# Fitting a nanobody to a DUF2007 protein

The target was a DUF2007 domain-containing protein from Hirschia baltica. Its site was a largely helical surface, where alanine, leucine and valine mixed with charged side chains.

Target sequence: MIEILRTNDPVKLSYAMTLLTEAGCDPFQADQFTSSIEGSIGAIPRRILVPDDRVDAARLALKVLEENE

Starting nanobody: EVQLVESGGGLVQAGGSLRLFCAASGFTSDALLMAWLRQAPGKRREWVALILSSGAISYADSVKDRFTISRDNAKNTVSLQMNSLKPEDTAIYFCARAYRGMPLLWGQGTQVTVSS

Structure prediction before any mutation:
């Protein structure tokens, strides 16, 4: 599994998960449940991971996210 | 098993136009992402344009407003209309497609040469 995106922005995180799923990249959100042991930290960055063989497709799908307009 | 075949490349003068085509064989038409990339001599392969199954489209800044990606789902083809070509657009152009549960598939490439 390779990290493809890290963000604190929940809107960006949600949109990225949708794009990666649509492109068949089998994305996985890491760290979404880590606060249960160390207490709640409301600003823990979220990471999206993809299988190693989906990285190229994932980077392409995320180009839609990088569009400024 | 699945093959991507690019066509439409060639030699063109600056300011000219070309239309590239990418066809897939061996699969039904359920590609999740279709893209064009290019590799110029001595440079890394770079993204040019893409289209998702949802219809979302994105272009690299260097080709925006000059290139247009199109998809024909019935014919299982994707095309790239390239207008106002510049010598900087000289490259091998590759079609790429993403299918569910598979690594990104690549075509063999088609040469585009833009002379000044």
């Amino acid at each position: 599994m390779i990290e493809i995106l890290r963000t604190n922005d929940p809107v960006k995180l949600s949109y990225a998960m949708t794009l990666l799923t649509e492109a068949g990249c089998d994305p996985f959100q890491a760290d979404q449940f880590t606060s249960s042991i160390e207490g709640s930290i409301g600003a823990i960055p979220r990471r999206i991971l993809v299988p190693d063989d989906r990285v190229d497709a994932a980077r392409l799908a995320l180009k839609v996210l990088e569009e400024n307009e | 098993e699945v093959q991507l075949v690019e066509s439409g490349g060639g030699l063109v003068q600056a300011g000219g136009s070309l239309r590239l085509f990418c066809a897939a064989s061996g699969f039904t038409s359920d590609a999740l992402l279709m893209a064009w990339l290019r590799q110029a001599p001595g440079k890394r392969r770079e993204w040019v344009a893409l289209i998702l199954s949802s219809g979302a489209i994105s272009y690299a800044d260097s080709v925006k407003d000059r290139f247009t990606i199109s998809r024909d789902n019935a014919k299982n083809t994707v095309s790239l209309q390239m207008n106002s070509l510049k010598p900087e657009d000289t490259a091998i152009y590759f079609c790429a497609r993403a299918y569910r549960g598979m690594p990104l598939l690549w075509g063999q490439g088609t040469q585009v040469t833009v002379s000044s």

All structures and outcomes here were inferred by computation, and none was measured. Numbering runs sequentially along each chain, without an antibody scheme. Mutations always refer to the binder, and each design was built from and compared with the current lead, the best so far.

## The three CDR loops against the helices

Design 1 combined L32Y, S53R, S58A and A98K. Binder L32 had rested on target A23 and binder S58 on target V64. Binding probably persisted unchanged, and the start remained the current lead. Binder A58 reached target K63, V64 and E67. Binder K98 hydrogen-bonded to the target's G24 backbone, but repulsion from target R54 may have offset that.

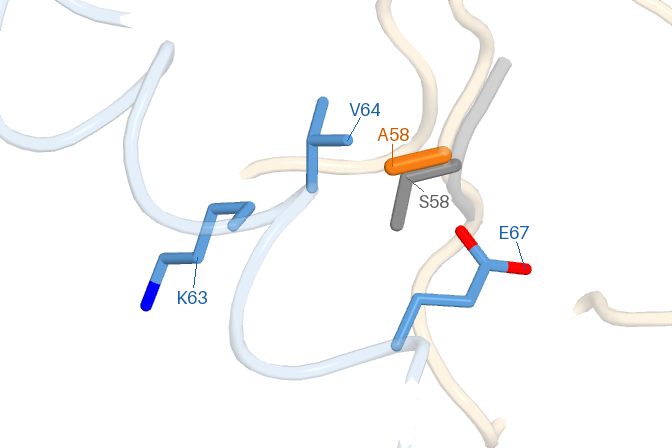
S58A beside target K63, V64 and E67, with the old side chain gray, the new one orange and target residues blue. Throughout, dashed lines are the polar contacts of just the one model drawn; the description keeps to bonds found in a majority of the models.

Design 2 tried L32N, I57R, P103K and L104F. Binder P103 had leaned on target D53, and binder L104 on target D56, A57 and L60. The predicted verdict was destabilizing for binding. Both replacements kept those partners, and binder N32 and F104 added hydrogen bonds to the target backbone, so the contacts do not readily explain the loss.

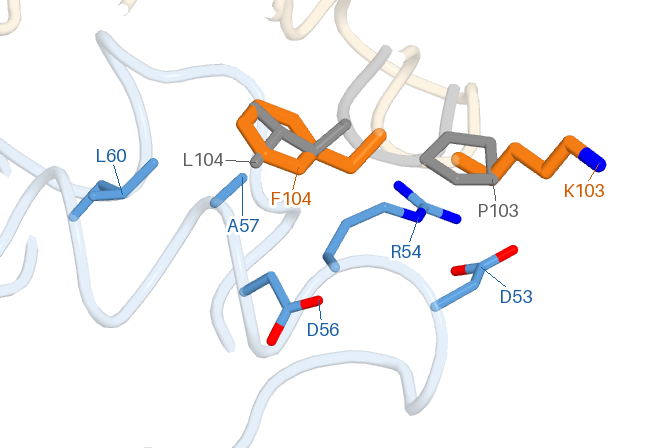
L104F and P103K beside target D53, D56, A57 and L60.

Design 3 made L33F, L52W, S58L and G101L. Binder L33 had nestled against target A23, L60 and A61, while binder L52 met target E22. Predicted binding went down sharply, with no reliable placement of the nanobody. Every replacement was larger, so crowding is a plausible cause.

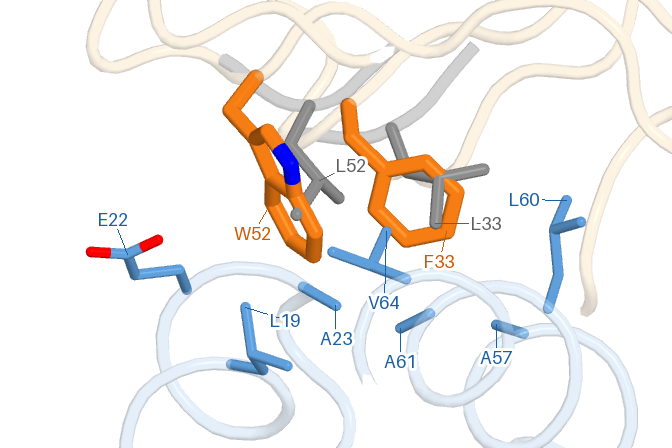
L33F and L52W beside target E22, A23, L60 and A61.

Design 4 introduced L50K, I57V and G101D. Binder L50 had lain against target L60 and K63. As I read the prediction, this was a large loss for binding. No trustworthy arrangement emerged, perhaps because a charge suited the spot beside target L60 poorly.

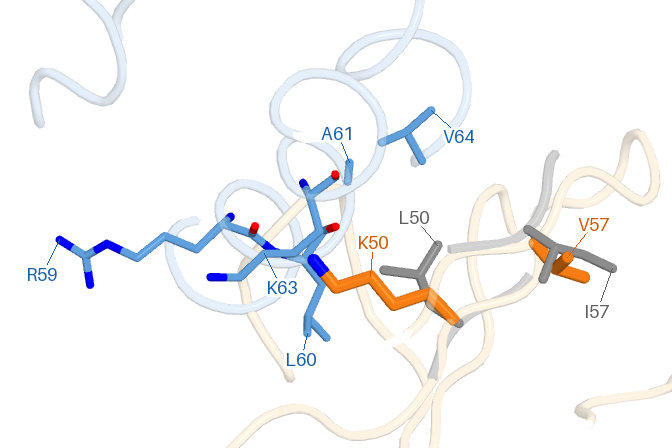
L50K and I57V, overlaid on the earlier pose, near target L60, K63 and V64.

Design 5 carried L32Y, L33I, L50F and P103H, replacing leucines that together covered target A23, L60, A61 and K63. Binding probably deteriorated greatly, and the nanobody's position was uncertain. The leucines' replacements were still largely hydrophobic, hinting that shape mattered too.

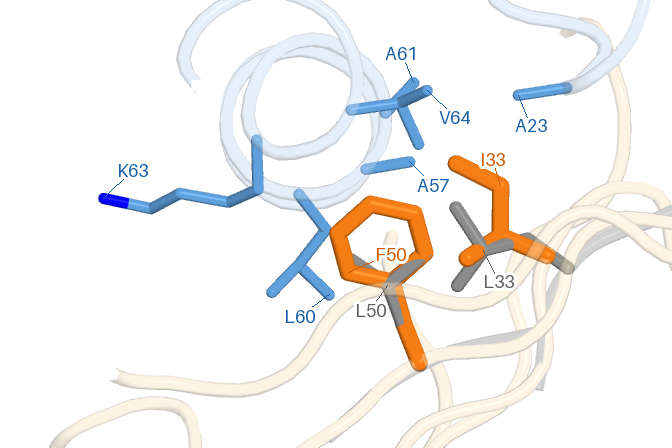
L33I and L50F, overlaid on the earlier pose, near target A23, L60 and A61.

## CDR2 and CDR1 around target E22 and V64

Design 6 brought S53R, A56R and S58A. Binder S53 had grazed target E22, while binder A56 brushed target V64 and binder S58 sat against it. The computed verdict was stabilizing for binding, and this became the current lead. Binder R56 formed a salt bridge with target E22, hydrogen-bonded to target Y15 and lay on target V64. Binder A58 and the backbone of binder Y59 engaged target E67, while binder R53 found no lasting partner. Arginine's long stem and charged tip plausibly suited this mixed surface, though it was never tested alone.

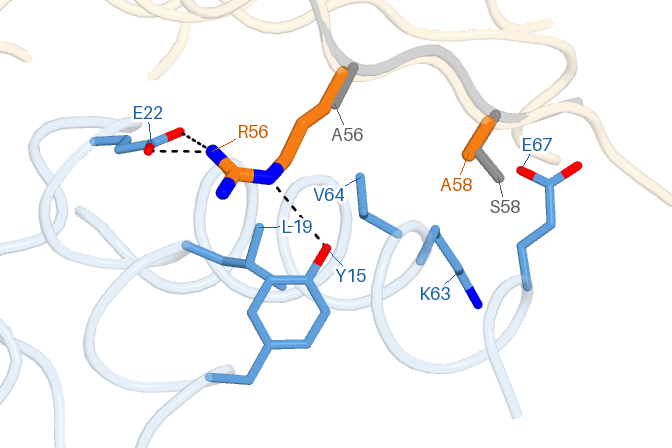
S58A and A56R beside target Y15, E22, V64 and E67.

Design 7 applied L33M, M34Q, L52F and R56L. Binder L33 still met target A23, L60 and A61, binder L52 now only skimmed the surface, and binder R56 held the salt bridge. Predicted binding went up, making this the current lead. Binder F52 settled against target L19, E22, A61 and V64, and binder M33 added target A57. Binder L56 kept only target V64, and binder Q34 made no consistent contact. Broader nonpolar packing may have outweighed the lost polar bonds.

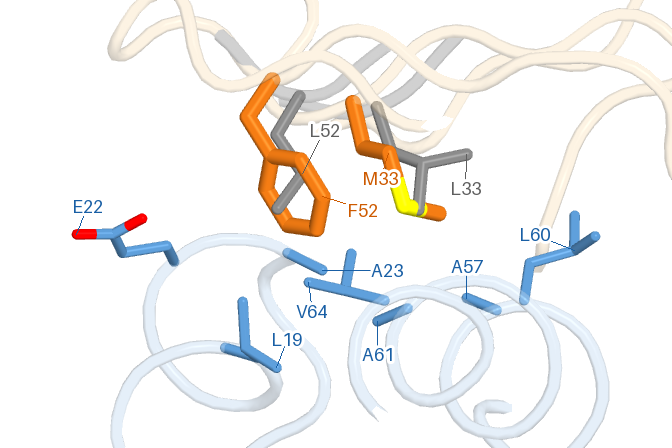
L33M and L52F beside target L19, E22, A57, A61 and V64.

Design 8 tested L32I, L50F and L56F. These leucines had touched target A23, L60 and V64, respectively. To my eye, the prediction showed a heavy loss for binding. It offered no dependable complex, possibly because the new rings lacked room.

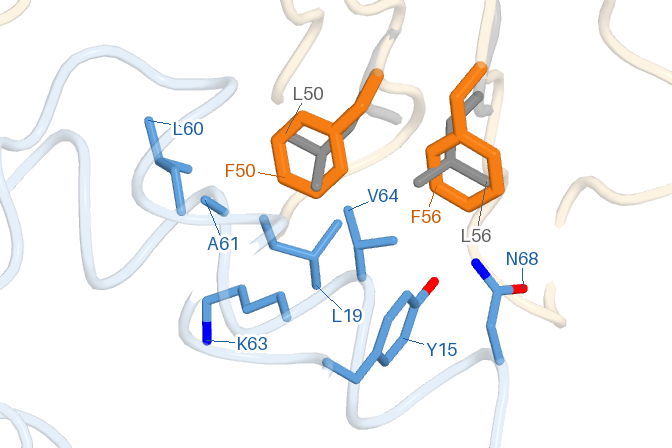
L50F and L56F beside target L19, L60 and V64.

## CDR1 and CDR3 around target A23 and A57

Design 9 combined L32N, M33L, P103H and L104M. Binder M33 and L104 had shared target A57 and L60, and binder P103 had met target D53. Binding probably weakened. Binder L33 fell short of target A57, and binder H103 only grazed target D53. Thinner packing may have cost more than a new salt bridge between binder R100 and target D26 returned.

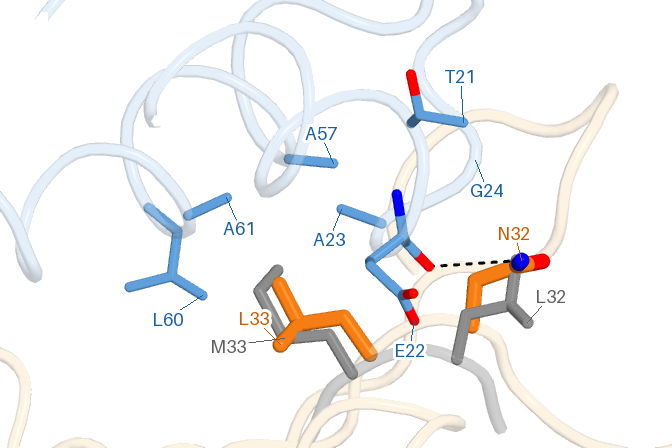
M33L and L32N beside target E22, A23, G24 and A57.

Design 10 made L32Y, M33L, F52L and A98K. Binder M33 had reached target A57, and binder F52 had spanned target L19, E22, A61 and V64. The modelled verdict was strongly destabilizing for binding. Binder L33 lost target A57 and binder L52 retained only target E22. Since L32Y and A98K had appeared in a neutral design, the two reversions are the likelier culprits.

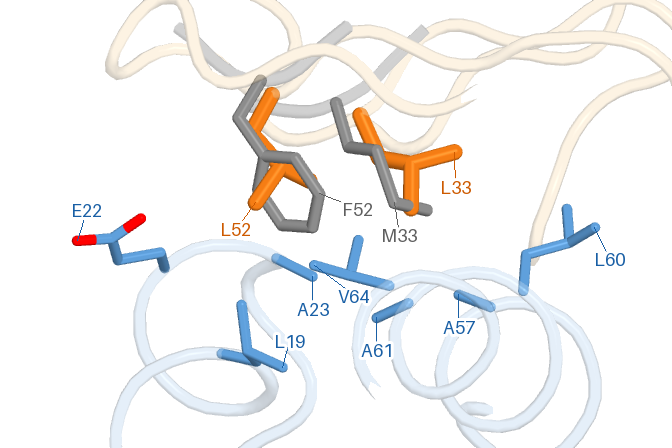
M33L and F52L beside target L19, E22, A57 and V64.

Design 11 tried M33E, A98F, G101F and L104V. Binder M33 and L104 had covered target A57 and L60, while the other two positions made glancing contact. Computed binding fell steeply, leaving no credible placement. Burying glutamate against nonpolar residues could have been costly.

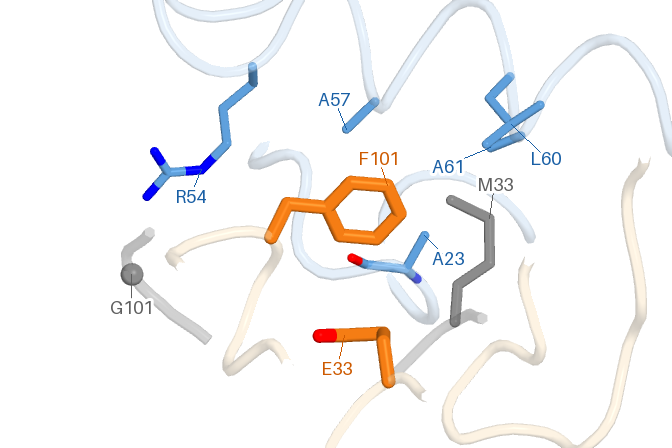
M33E and G101F beside target A23, R54, A57 and L60.

Design 12 introduced A35R, P103L and L104I. Binder A35 had brushed target L60, and binder P103 and L104 had lined target D53, D56, A57 and L60. I read the result as a large predicted loss for binding. The complex was poorly defined, perhaps because arginine could not fit where alanine had been.

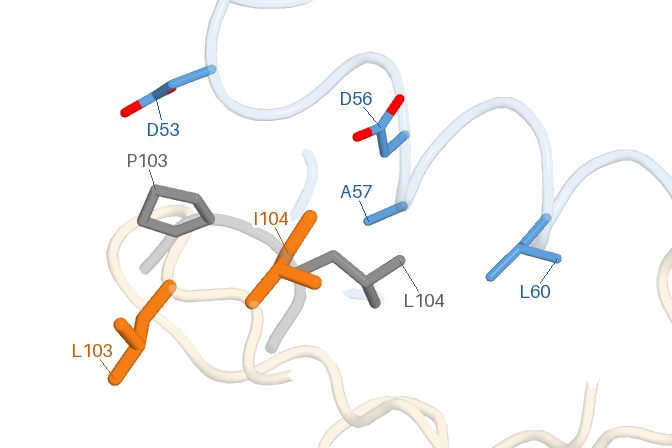
L104I and P103L, overlaid on the earlier pose, near target D53, D56, A57 and L60.

Design 13 carried L32F, A98G and M102S. Binder L32 had rested on target A23, binder A98 had skimmed target A23 and A57, and binder M102 had grazed target R54. Binding probably deteriorated badly. Binder F32 spread over target E22, A23 and G24, but target E67 lost its hydrogen bond to binder Y59 and lay near the similarly charged binder D61. That distant change may have contributed.

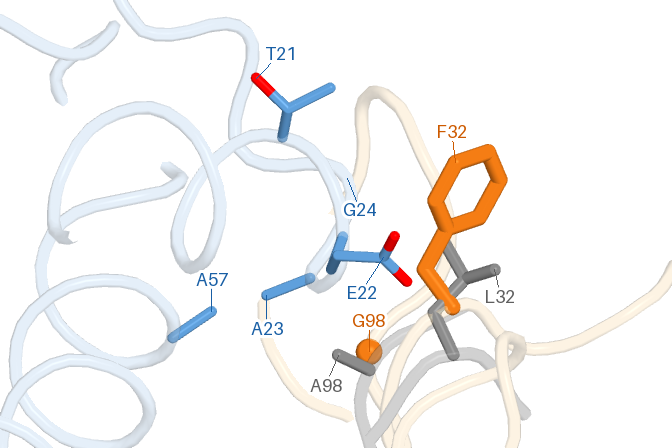
L32F and A98G beside target E22, A23, G24 and A57.

## CDR2 along the target's last helix

Design 14 applied L32F, L50Y, S54G and L56M. Binder L50 had touched target L60, and binder L56 target V64. Predicted binding went down. Binder Y50 hydrogen-bonded to the target's L60 backbone, but the nanobody shifted and binder F52 left target A61 and V64. The new contacts apparently did not make up for the old.

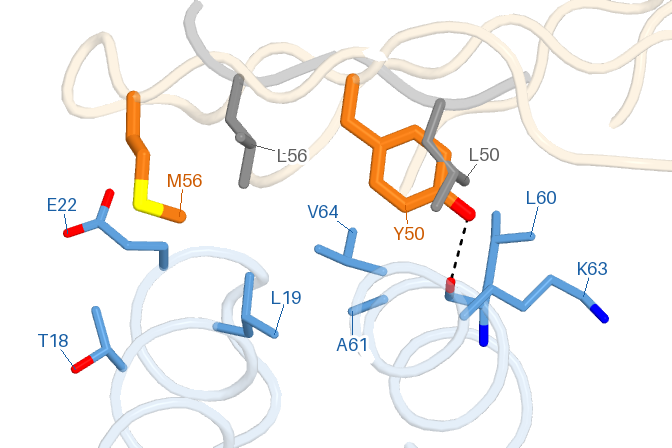
L50Y and L56M beside target L19, E22, L60 and V64.

Design 15 tested A35P, F52D, L56V and G101E. Binder F52 and L56 had both pressed on target V64. As I see it, this was a major loss for modelled binding. No convincing pose remained. Aspartate was probably a poor substitute for the ring, and proline may have strained the backbone.

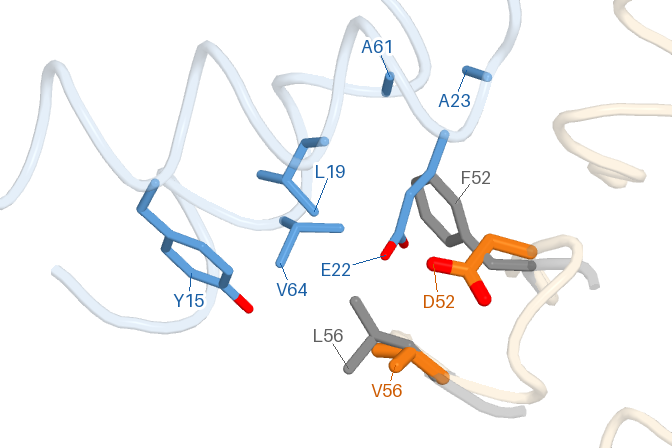
F52D and L56V, overlaid on the earlier pose, near target L19, E22, A61 and V64.

Design 16 combined S54R, Y59D and A98G. Binder S54 had grazed target E22, and the backbone of binder Y59 had bonded to target E67. Binding probably declined. The new arginine made no salt bridge, and binder D59 kept the backbone bond, so the contacts leave the drop unexplained.

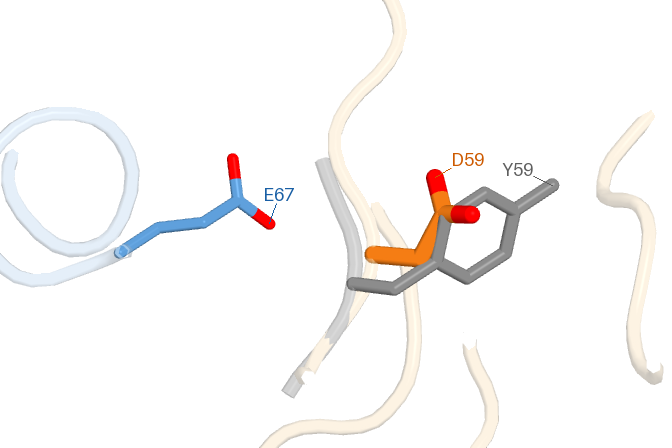
Y59D beside target E67.

Design 17 made L50Y, F52W and L104F. Binder L50 and L104 had shared target L60, while binder F52 bridged target L19 and V64. The predicted verdict was severely destabilizing for binding. The nanobody could not be placed reliably, suggesting too much bulk.

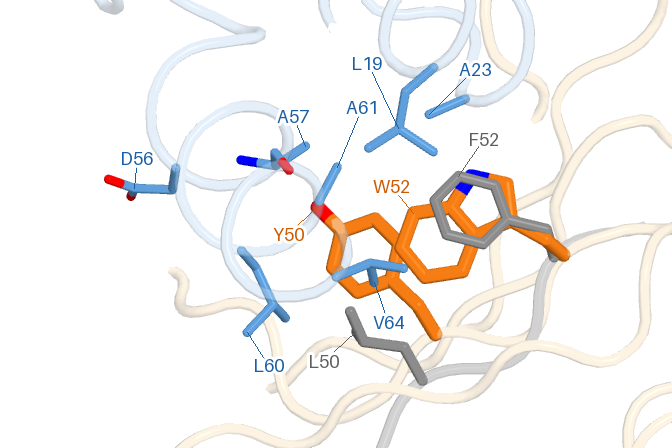
F52W and L50Y beside target L19, L60, A61 and V64.

## The whole interface

Design 7 was the overall best, carrying L33M, M34Q, L52F, S53R, A56L and S58A relative to the start. Its predicted binding was far better than the starting nanobody's, with moderate confidence in the interface.

Final sequence: EVQLVESGGGLVQAGGSLRLFCAASGFTSDALMQAWLRQAPGKRREWVALIFRSGLIAYADSVKDRFTISRDNAKNTVSLQMNSLKPEDTAIYFCARAYRGMPLLWGQGTQVTVSS

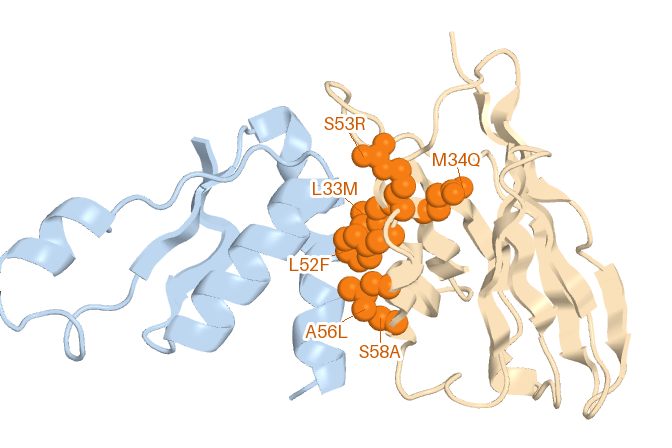
The final complex, with the target pale blue, the binder pale orange and side chains that differ from the start as orange spheres.

The predictions favor closely fitted hydrophobic side chains over target L19, A23, A57, L60, A61 and V64. On the binder, that means flexible methionine at 33 together with phenylalanine at 52, leucines at 32, 50, 56 and 104, and proline at 103. Binder framework residues L37 and W47 add cover on target L60 and K63. At the edge, a small binder A58 sits on target V64, while target E67 takes a backbone hydrogen bond from binder Y59 and a salt bridge from binder K64.

The predictions disfavor designs with charge at binder 33, 50 or 52, rings at 50, tryptophan at 52, or replacements for binder G101, P103 or L104. Because mutations came in groups, these are patterns and no single change is proven responsible. Extra hydrogen bonds often accompanied poorer designs, so the predictions favor preserving the nonpolar fit first.